# Tuning a minibinder against a DUF4783 domain

The target is a DUF4783 domain-containing protein from a Cyclobacteriaceae bacterium.

Target sequence: MRTNKWIAVVVLAFIYGGAMAQTEIFAPIKDAIKANNAKEAIKHFNQSVDINIEGDVNNYSKAQAEFVLADFFKKHPASDFSIIHAGASENALMFYAICKYTSGGSSYSVLMRVKESAKKYYVHEISFIKE

Starting minibinder: SVELLRMLIATLKEILKLNLIAFLKAVKREEVVGSGDDEARAERLLAIIELILEIIWDLEEEVEEIEEERKRERRRKKRRRGQ

Predicted complex (target, then binder):
């Protein structure tokens, strides 16, 4: 297996690059969601995005996603939103973040999947899973 | 078929959901308890989550390839009828 050196490089890049990836890729959208700013959040979305709210999965345009997120934020105002772990696919073309969204006494597990296209990163899926 | 692939993707996303919840629970327990047992569990769950995500991504690419070929076939049929 050609994996030990590659795995070590990926793990080191993950530990080191995870903080950098969080700062560069996910930091702006984390800040927007934490502020419950749907208009700012959708600036980082793909033109077509899957939004899963508590198992109700739909594909939305970027414009529709703004209204869907705004409604969620109105019903469940953020107390906090933090990134717990960020990672990348083997080919480094897809990134994900596992996050925690808290609203009063409720918590949601949030997964964001980001796809690289033309040297830019766009959220193509965001899931809010009630804990 | 595309339908079968989409069903498999949906199933994997349900399994992913369970592992995400378990992962965050393990992370929270480790913050409170600090024994190290939950850190090891969280690491194993994360490896499973990453594997599931890689599989989902590969299946999503396969679906996209099939849909692009269907689009090309419709264009070829349209051109032949137009002659």
């Amino acid at each position: 297996m050609r994996t030990n050196k590659w795995i070590a490089v990926v793990v080191l890049a993950f530990i080191y690059g995870g903080a950098m990836a969080q700062t560069e890729i996910f930091a702006p959208i984390k800040d927007a969601i934490k502020a419950n700013n749907a208009k700012e959040a959708i600036k980082h979305f793909n033109q077509s995005v899957d939004i899963n709210i508590e198992g109700d999965v739909n594909n939305y345009s970027k414009a529709q996603a703004e209204f869907v997120l705004a409604d969620f934020f109105k019903k469940h105002p953020a107390s906090d939103f933090s990134i717990i772990h960020a990672g990348a696919s083997e080919n480094a073309l897809m990134f994900y973040a596992i996050c925690k969204y808290t609203s009063g006494g409720s918590s949601y597990s949030v997964l964001m999947r980001v796809k690289e296209s033309a040297k830019k990163y766009y959220v193509h899926e965001i899931s809010f899973i009630k804990e | 078929s595309v339908e079968l692939l989409r069903m498999l993707i949906a199933t994997l996303k349900e399994i992913l959901k369970l592992n995400l919840i378990a992962f965050l629970k393990a992370v929270k327990r480790e913050e409170v308890v600090g024994s190290g047992d939950d850190e090891a569990r969280a690491e194993r769950l994360l490896a499973i989550i990453e594997l599931i995500l890689e599989i989902i991504w590969d299946l999503e690419e396969e679906v996209e390839e099939i849909e692009e070929e269907r689009k090309r076939e419709r264009r070829r049929k349209k051109r032949r009828r137009g002659q």

Every structure and effect described here comes from a computer prediction, not a measurement.

## Helix 1 and the target's K100

The first mutant, L24->V + K28->E, is predicted to perform better than the starting design. The binder's K28 sat close to the target's K100, positive against positive. E28 turns that into a salt bridge, though it also lies near the target's negative E131. The smaller V24 leaves the target's I84, I98 and S109 and rests against K100. The charge reversal is the likelier source of the gain, but neither swap is tested alone. This mutant becomes the template, the best design so far, on which further swaps are made.

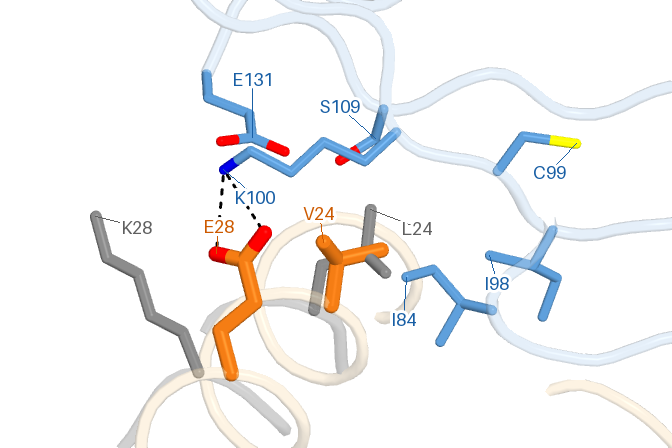
L24->V + K28->E near the target's I84, I98, K100 and E131, with old side chains in gray, new ones in orange and target residues in blue. The close-ups each come from a single predicted structure, whose polar contacts are dashed; the text goes by what most predictions agree on, which may be fewer bonds.

## The patch around I84, H85 and I98

With L46->F + I49->L, both on helix 2, the modelled interface is far less stable. F46 meets the target's H85 as leucine did, but L49 only grazes the target's I98. The binder's L20, F23 and E50 also lose packing against L111, H85 and Y96 respectively, suggesting that the new shapes unsettle their neighbors.

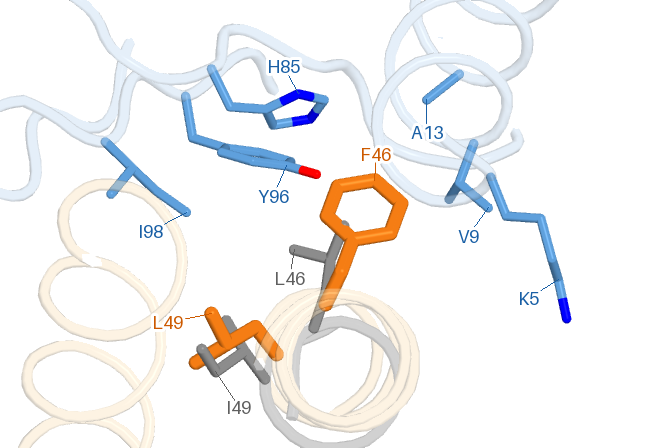
L46->F + I49->L beside the target's H85, Y96 and I98.

Given E39->D + L46->W, the mutant is expected to fall far short of the template. Position 39 has no steady contact either way, while W46 reaches beyond the target's H85 to Y96 and I98. The extra contact does not explain the loss, though the big ring may fit poorly.

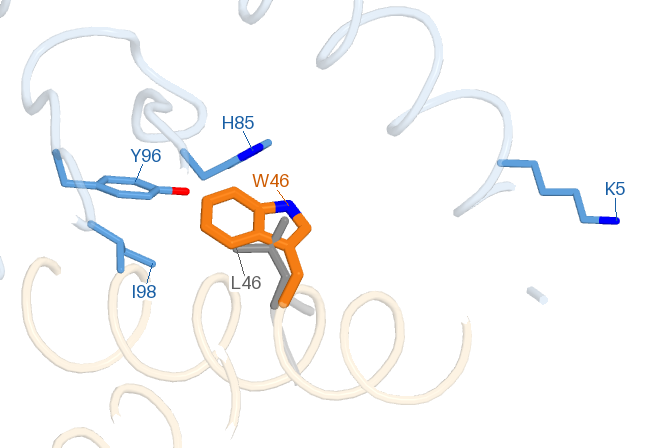
L46->W with the target's H85, Y96 and I98.

F23->S + E43->A is predicted to perform worse than the template. The binder's F23 covered the target's I84, H85 and I98, whereas serine only brushes I98. Position 43 has no lasting hold on the target before or after, so the missing ring is the more likely cause.

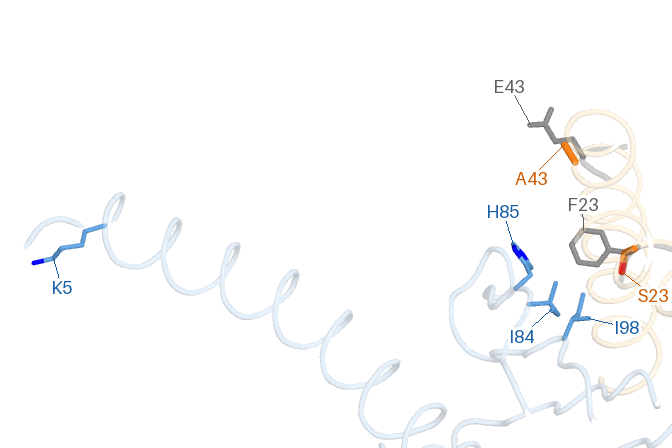
F23->S + E43->A, shown with the target's I84, H85 and I98.

After F23->Y + V24->F + E39->R, the interface is plausibly much less stable. Y23 keeps the target's I84 and I98 but loses H85. F24 spreads over I84, I98, C99, K100, S109 and E131, and R39 finds no steady partner. Adjacent aromatic rings may crowd this patch.

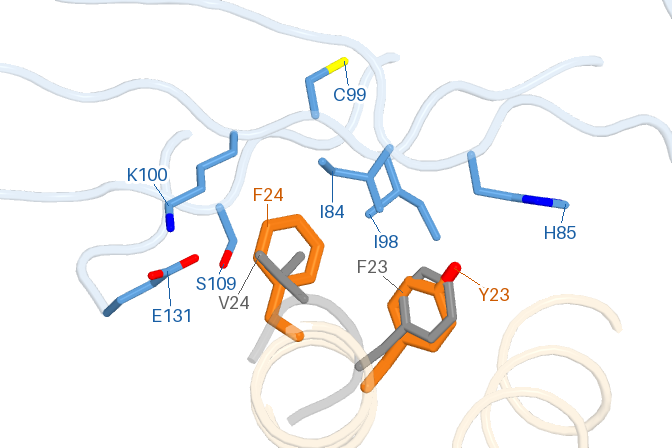
F23->Y + V24->F against the target's I84, H85, I98 and K100.

We expect E39->A + I49->F + E60->D to bind far more weakly than the template. A39 picks up the target's V11, and F49 extends from I98 to Y96 and L111, while the binder's L20 loses L111 and V24 loses K100. The shorter D60 gives up the salt bridge to the target's R113. Displaced packing and the lost charge pair could both contribute.

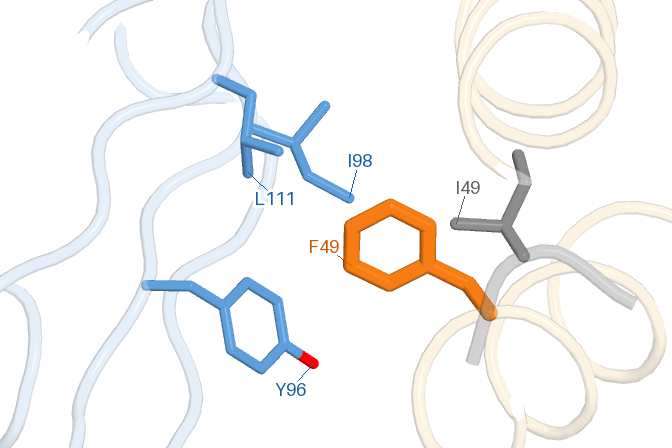
I49->F among the target's Y96, I98 and L111.

## Across both helices

E28->V + L46->F + L53->F performs far worse in the prediction, which yields no reliable binding pose. Valine cannot form the salt bridge to the target's K100, and rings replace the leucines that lay on its H85 and Y96. Without a pose, these effects cannot be separated.

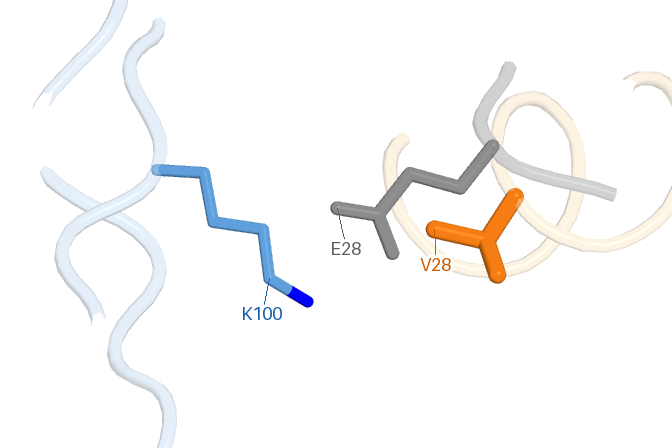
E28->V near the target's K100, with the mutant overlaid on the template's pose.

L20->E + V24->K + W57->K gives a far less stable predicted interface, again with no trustworthy placement. In the template, L20 lies on the target's I98 and L111, V24 on K100, and W57 on S89, M94, Y96 and R113. Burying a charge is costly, and the new lysines would probably face positive target residues.

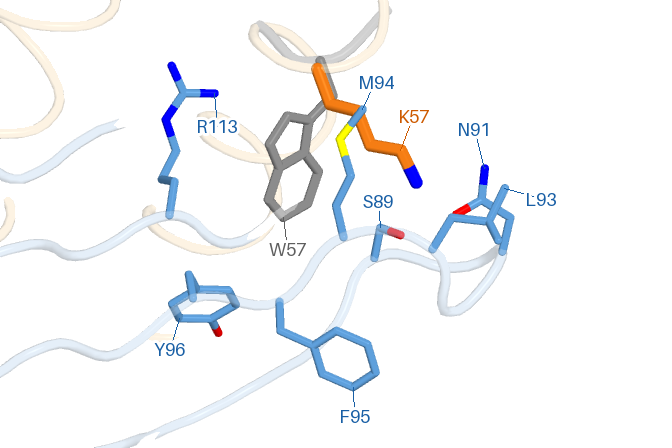
W57->K near the target's S89, M94, Y96 and R113, overlaid on the template's pose.

The V24->F + E28->D + L46->M mutant is expected to fall short of the template. D28 preserves the bridge to the target's K100, M46 adds I98, and the binder's W57 and E61 gain hydrogen bonds to N91. But as F24 spreads out, the binder's F23 loses H85 and I98, and L20 loses L111. The new contacts apparently do not make up for the old ones.

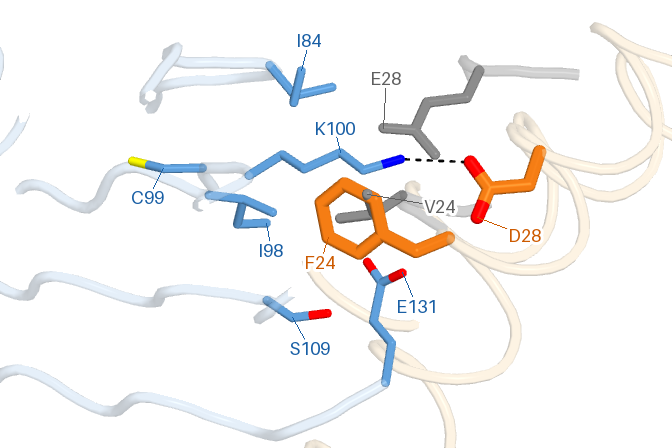
V24->F + E28->D beside the target's I84, I98, K100 and E131.

G34->R + L46->M + E64->D is also predicted to do worse. R34, in the binder's loop, makes no steady contact, and position 64 only skims the target's K115 with either acid. M46 reaches past H85 to Y96 and I98, while the binder's E50 stops packing on Y96. That trade may matter, as may losing a flexible loop glycine.

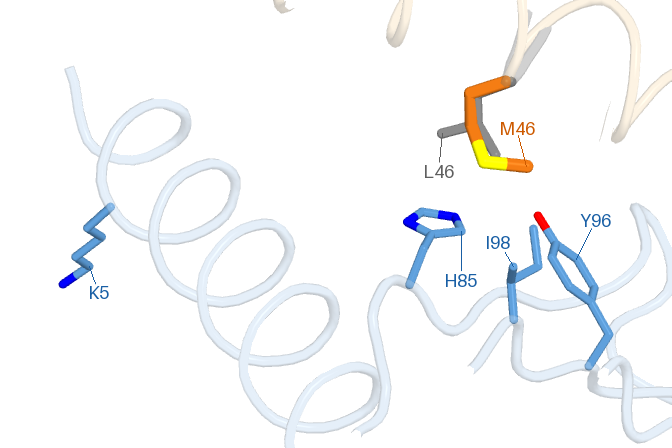
L46->M with the target's H85, Y96 and I98.

With L16->Q + E60->A, the computed interface is much less stable. The binder's L16 had only slight contact with the target's L111, and Q16 has none that persists. Alanine removes E60's salt bridge to the target's R113. This second loss of the bridge points to its value, although a polar residue at 16 could also weaken the binder's own core.

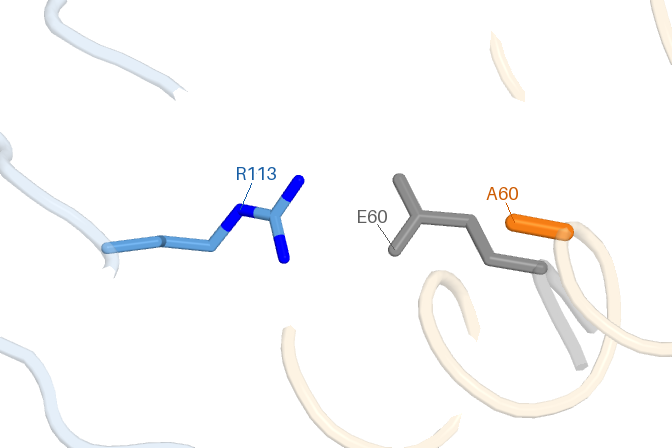
E60->A opposite the target's R113.

Given L46->E + I49->T, predicted binding falls below the template's. E46 keeps contact with the target's H85 and adds a hydrogen bond to it, but T49 hardly reaches I98. The polar gain seems not to repay the lost hydrophobic cover.

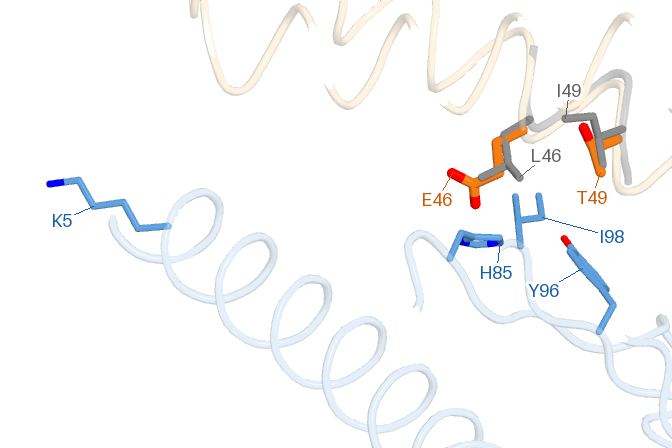
L46->E + I49->T near the target's H85, Y96 and I98.

F23->G + V24->I performs worse in the model. I24 trades the target's K100 for I84, I98 and S109, but G23 loses all of the ring's contacts, and glycine tends to destabilize helices. As with serine there, the binder's L53 gains contact with L111, without rescuing the result.

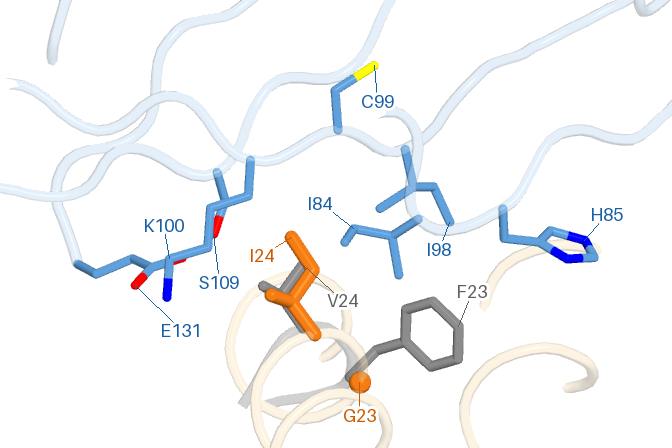
F23->G + V24->I beside the target's I84, H85, I98 and S109.

## The loop around M94 and the flanking contacts

After E39->Q + W57->L, the interface is plausibly about as stable as before. Position 39 still has no steady partner. L57 keeps the target's M94 and lets go of S89, Y96 and R113, suggesting that much of tryptophan's reach is dispensable. The template stays unchanged.

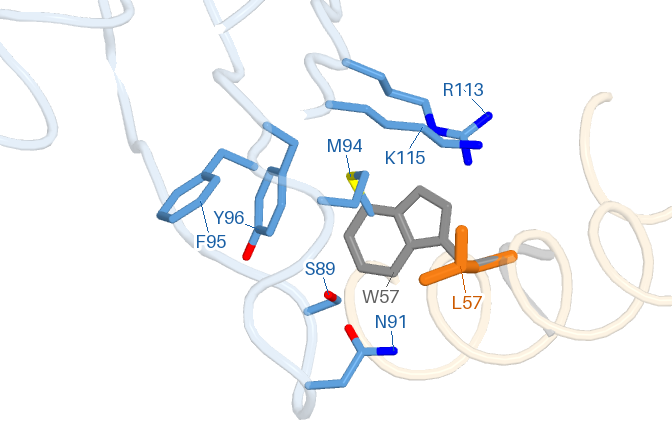
W57->L with the target's S89, M94, Y96 and R113.

E43->A + E50->R + W57->K is expected to fall far short, and no dependable pose emerges. Position 43 had no steady contact, but the binder's E50 packed against and hydrogen-bonded to the target's Y96. Arginine would probably disrupt that pairing, while lysine puts a charge beside the target's M94 and R113.

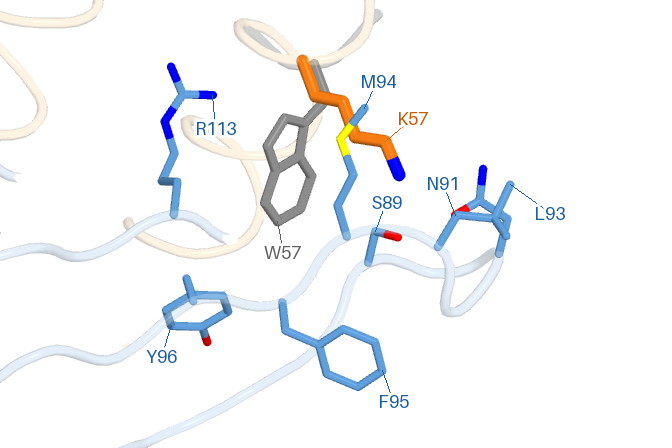
W57->K near the target's M94, Y96 and R113, with the mutant superimposed on the template's pose.

I21->L + W57->F + E61->Q is predicted to outperform the template. L21 keeps the target's I129 and E131. F57 settles on the hydrophobic loop residues L93 and M94, and Q61 drops a marginal touch on M94. The binder's V24 also shifts from K100 to I84. A better-fitting ring at 57 is a reasonable explanation, but the credit belongs to the set. All three swaps enter the template.

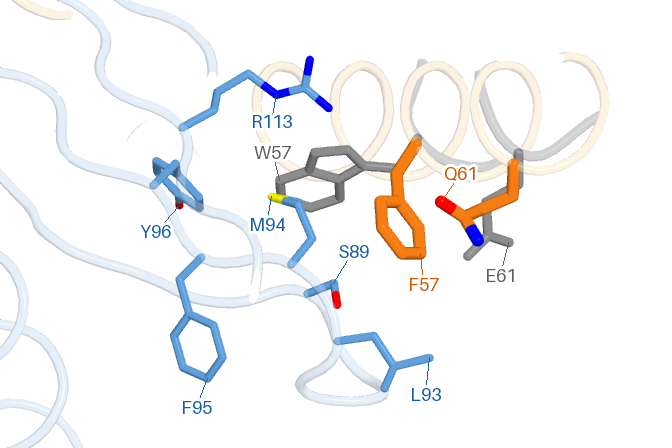
W57->F + E61->Q by the target's L93, M94, Y96 and R113.

With K17->Y + E28->W + E50->M, the modelled interface is far less stable, and the binder's position becomes uncertain. The swaps alter the residue lying on the target's I129 and remove both the K100 salt bridge and the Y96 hydrogen bond. Added hydrophobic bulk does not appear to replace those polar links.

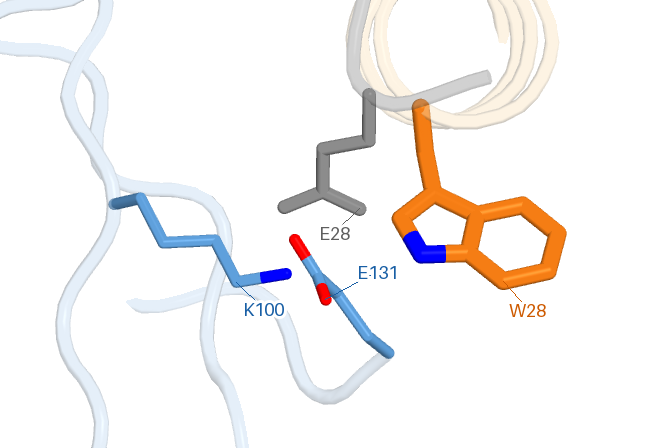
E28->W near the target's K100 and E131, overlaid on the template's pose.

## What this target wants

The best design carries L24->V + K28->E and I21->L + W57->F + E61->Q. It is predicted to bind far better than the start, with a confidently modelled interface.

Final sequence: SVELLRMLIATLKEILKLNLLAFVKAVEREEVVGSGDDEARAERLLAIIELILEIIFDLEQEVEEIEEERKRERRRKKRRRGQ

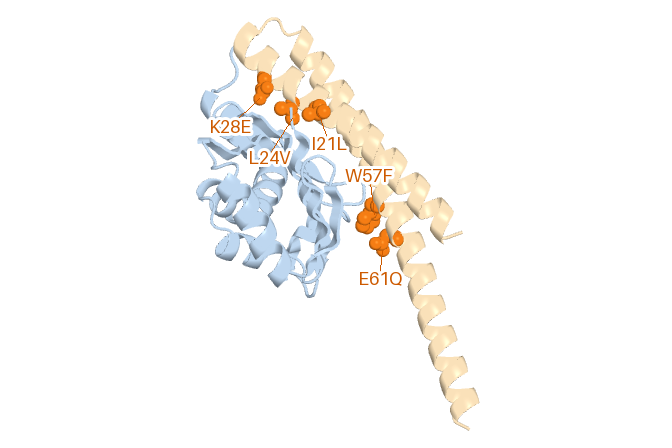
The final complex, with the target in pale blue, the binder in pale orange and side chains changed from the start as orange spheres.

Every mutant combines swaps, so single-position preferences are inferences. The predictions favor a closely fitted hydrophobic center: binder L20 on the target's I98 and L111, F23 across I84, H85 and I98, L46 on H85, I49 on I98 and L53 on Y96. Beside it, they favor a compact valine at 24, leucine at 21 against I129, and an uncharged hydrophobic residue at 57 against M94, with phenylalanine in the best design.

Around that center, they favor binder glutamates: E28 for the target's K100, E60 for R113 and E50 for Y96. The binder's K13 also pairs with the target's E125, though it is never varied.

They disfavor stripping the ring from 23, putting aromatic bulk at 24, 46 or 49, shortening E60, and placing charges at 20, 24 or 57. On this surface, a side chain that touches more of the target often comes with a poorer prediction.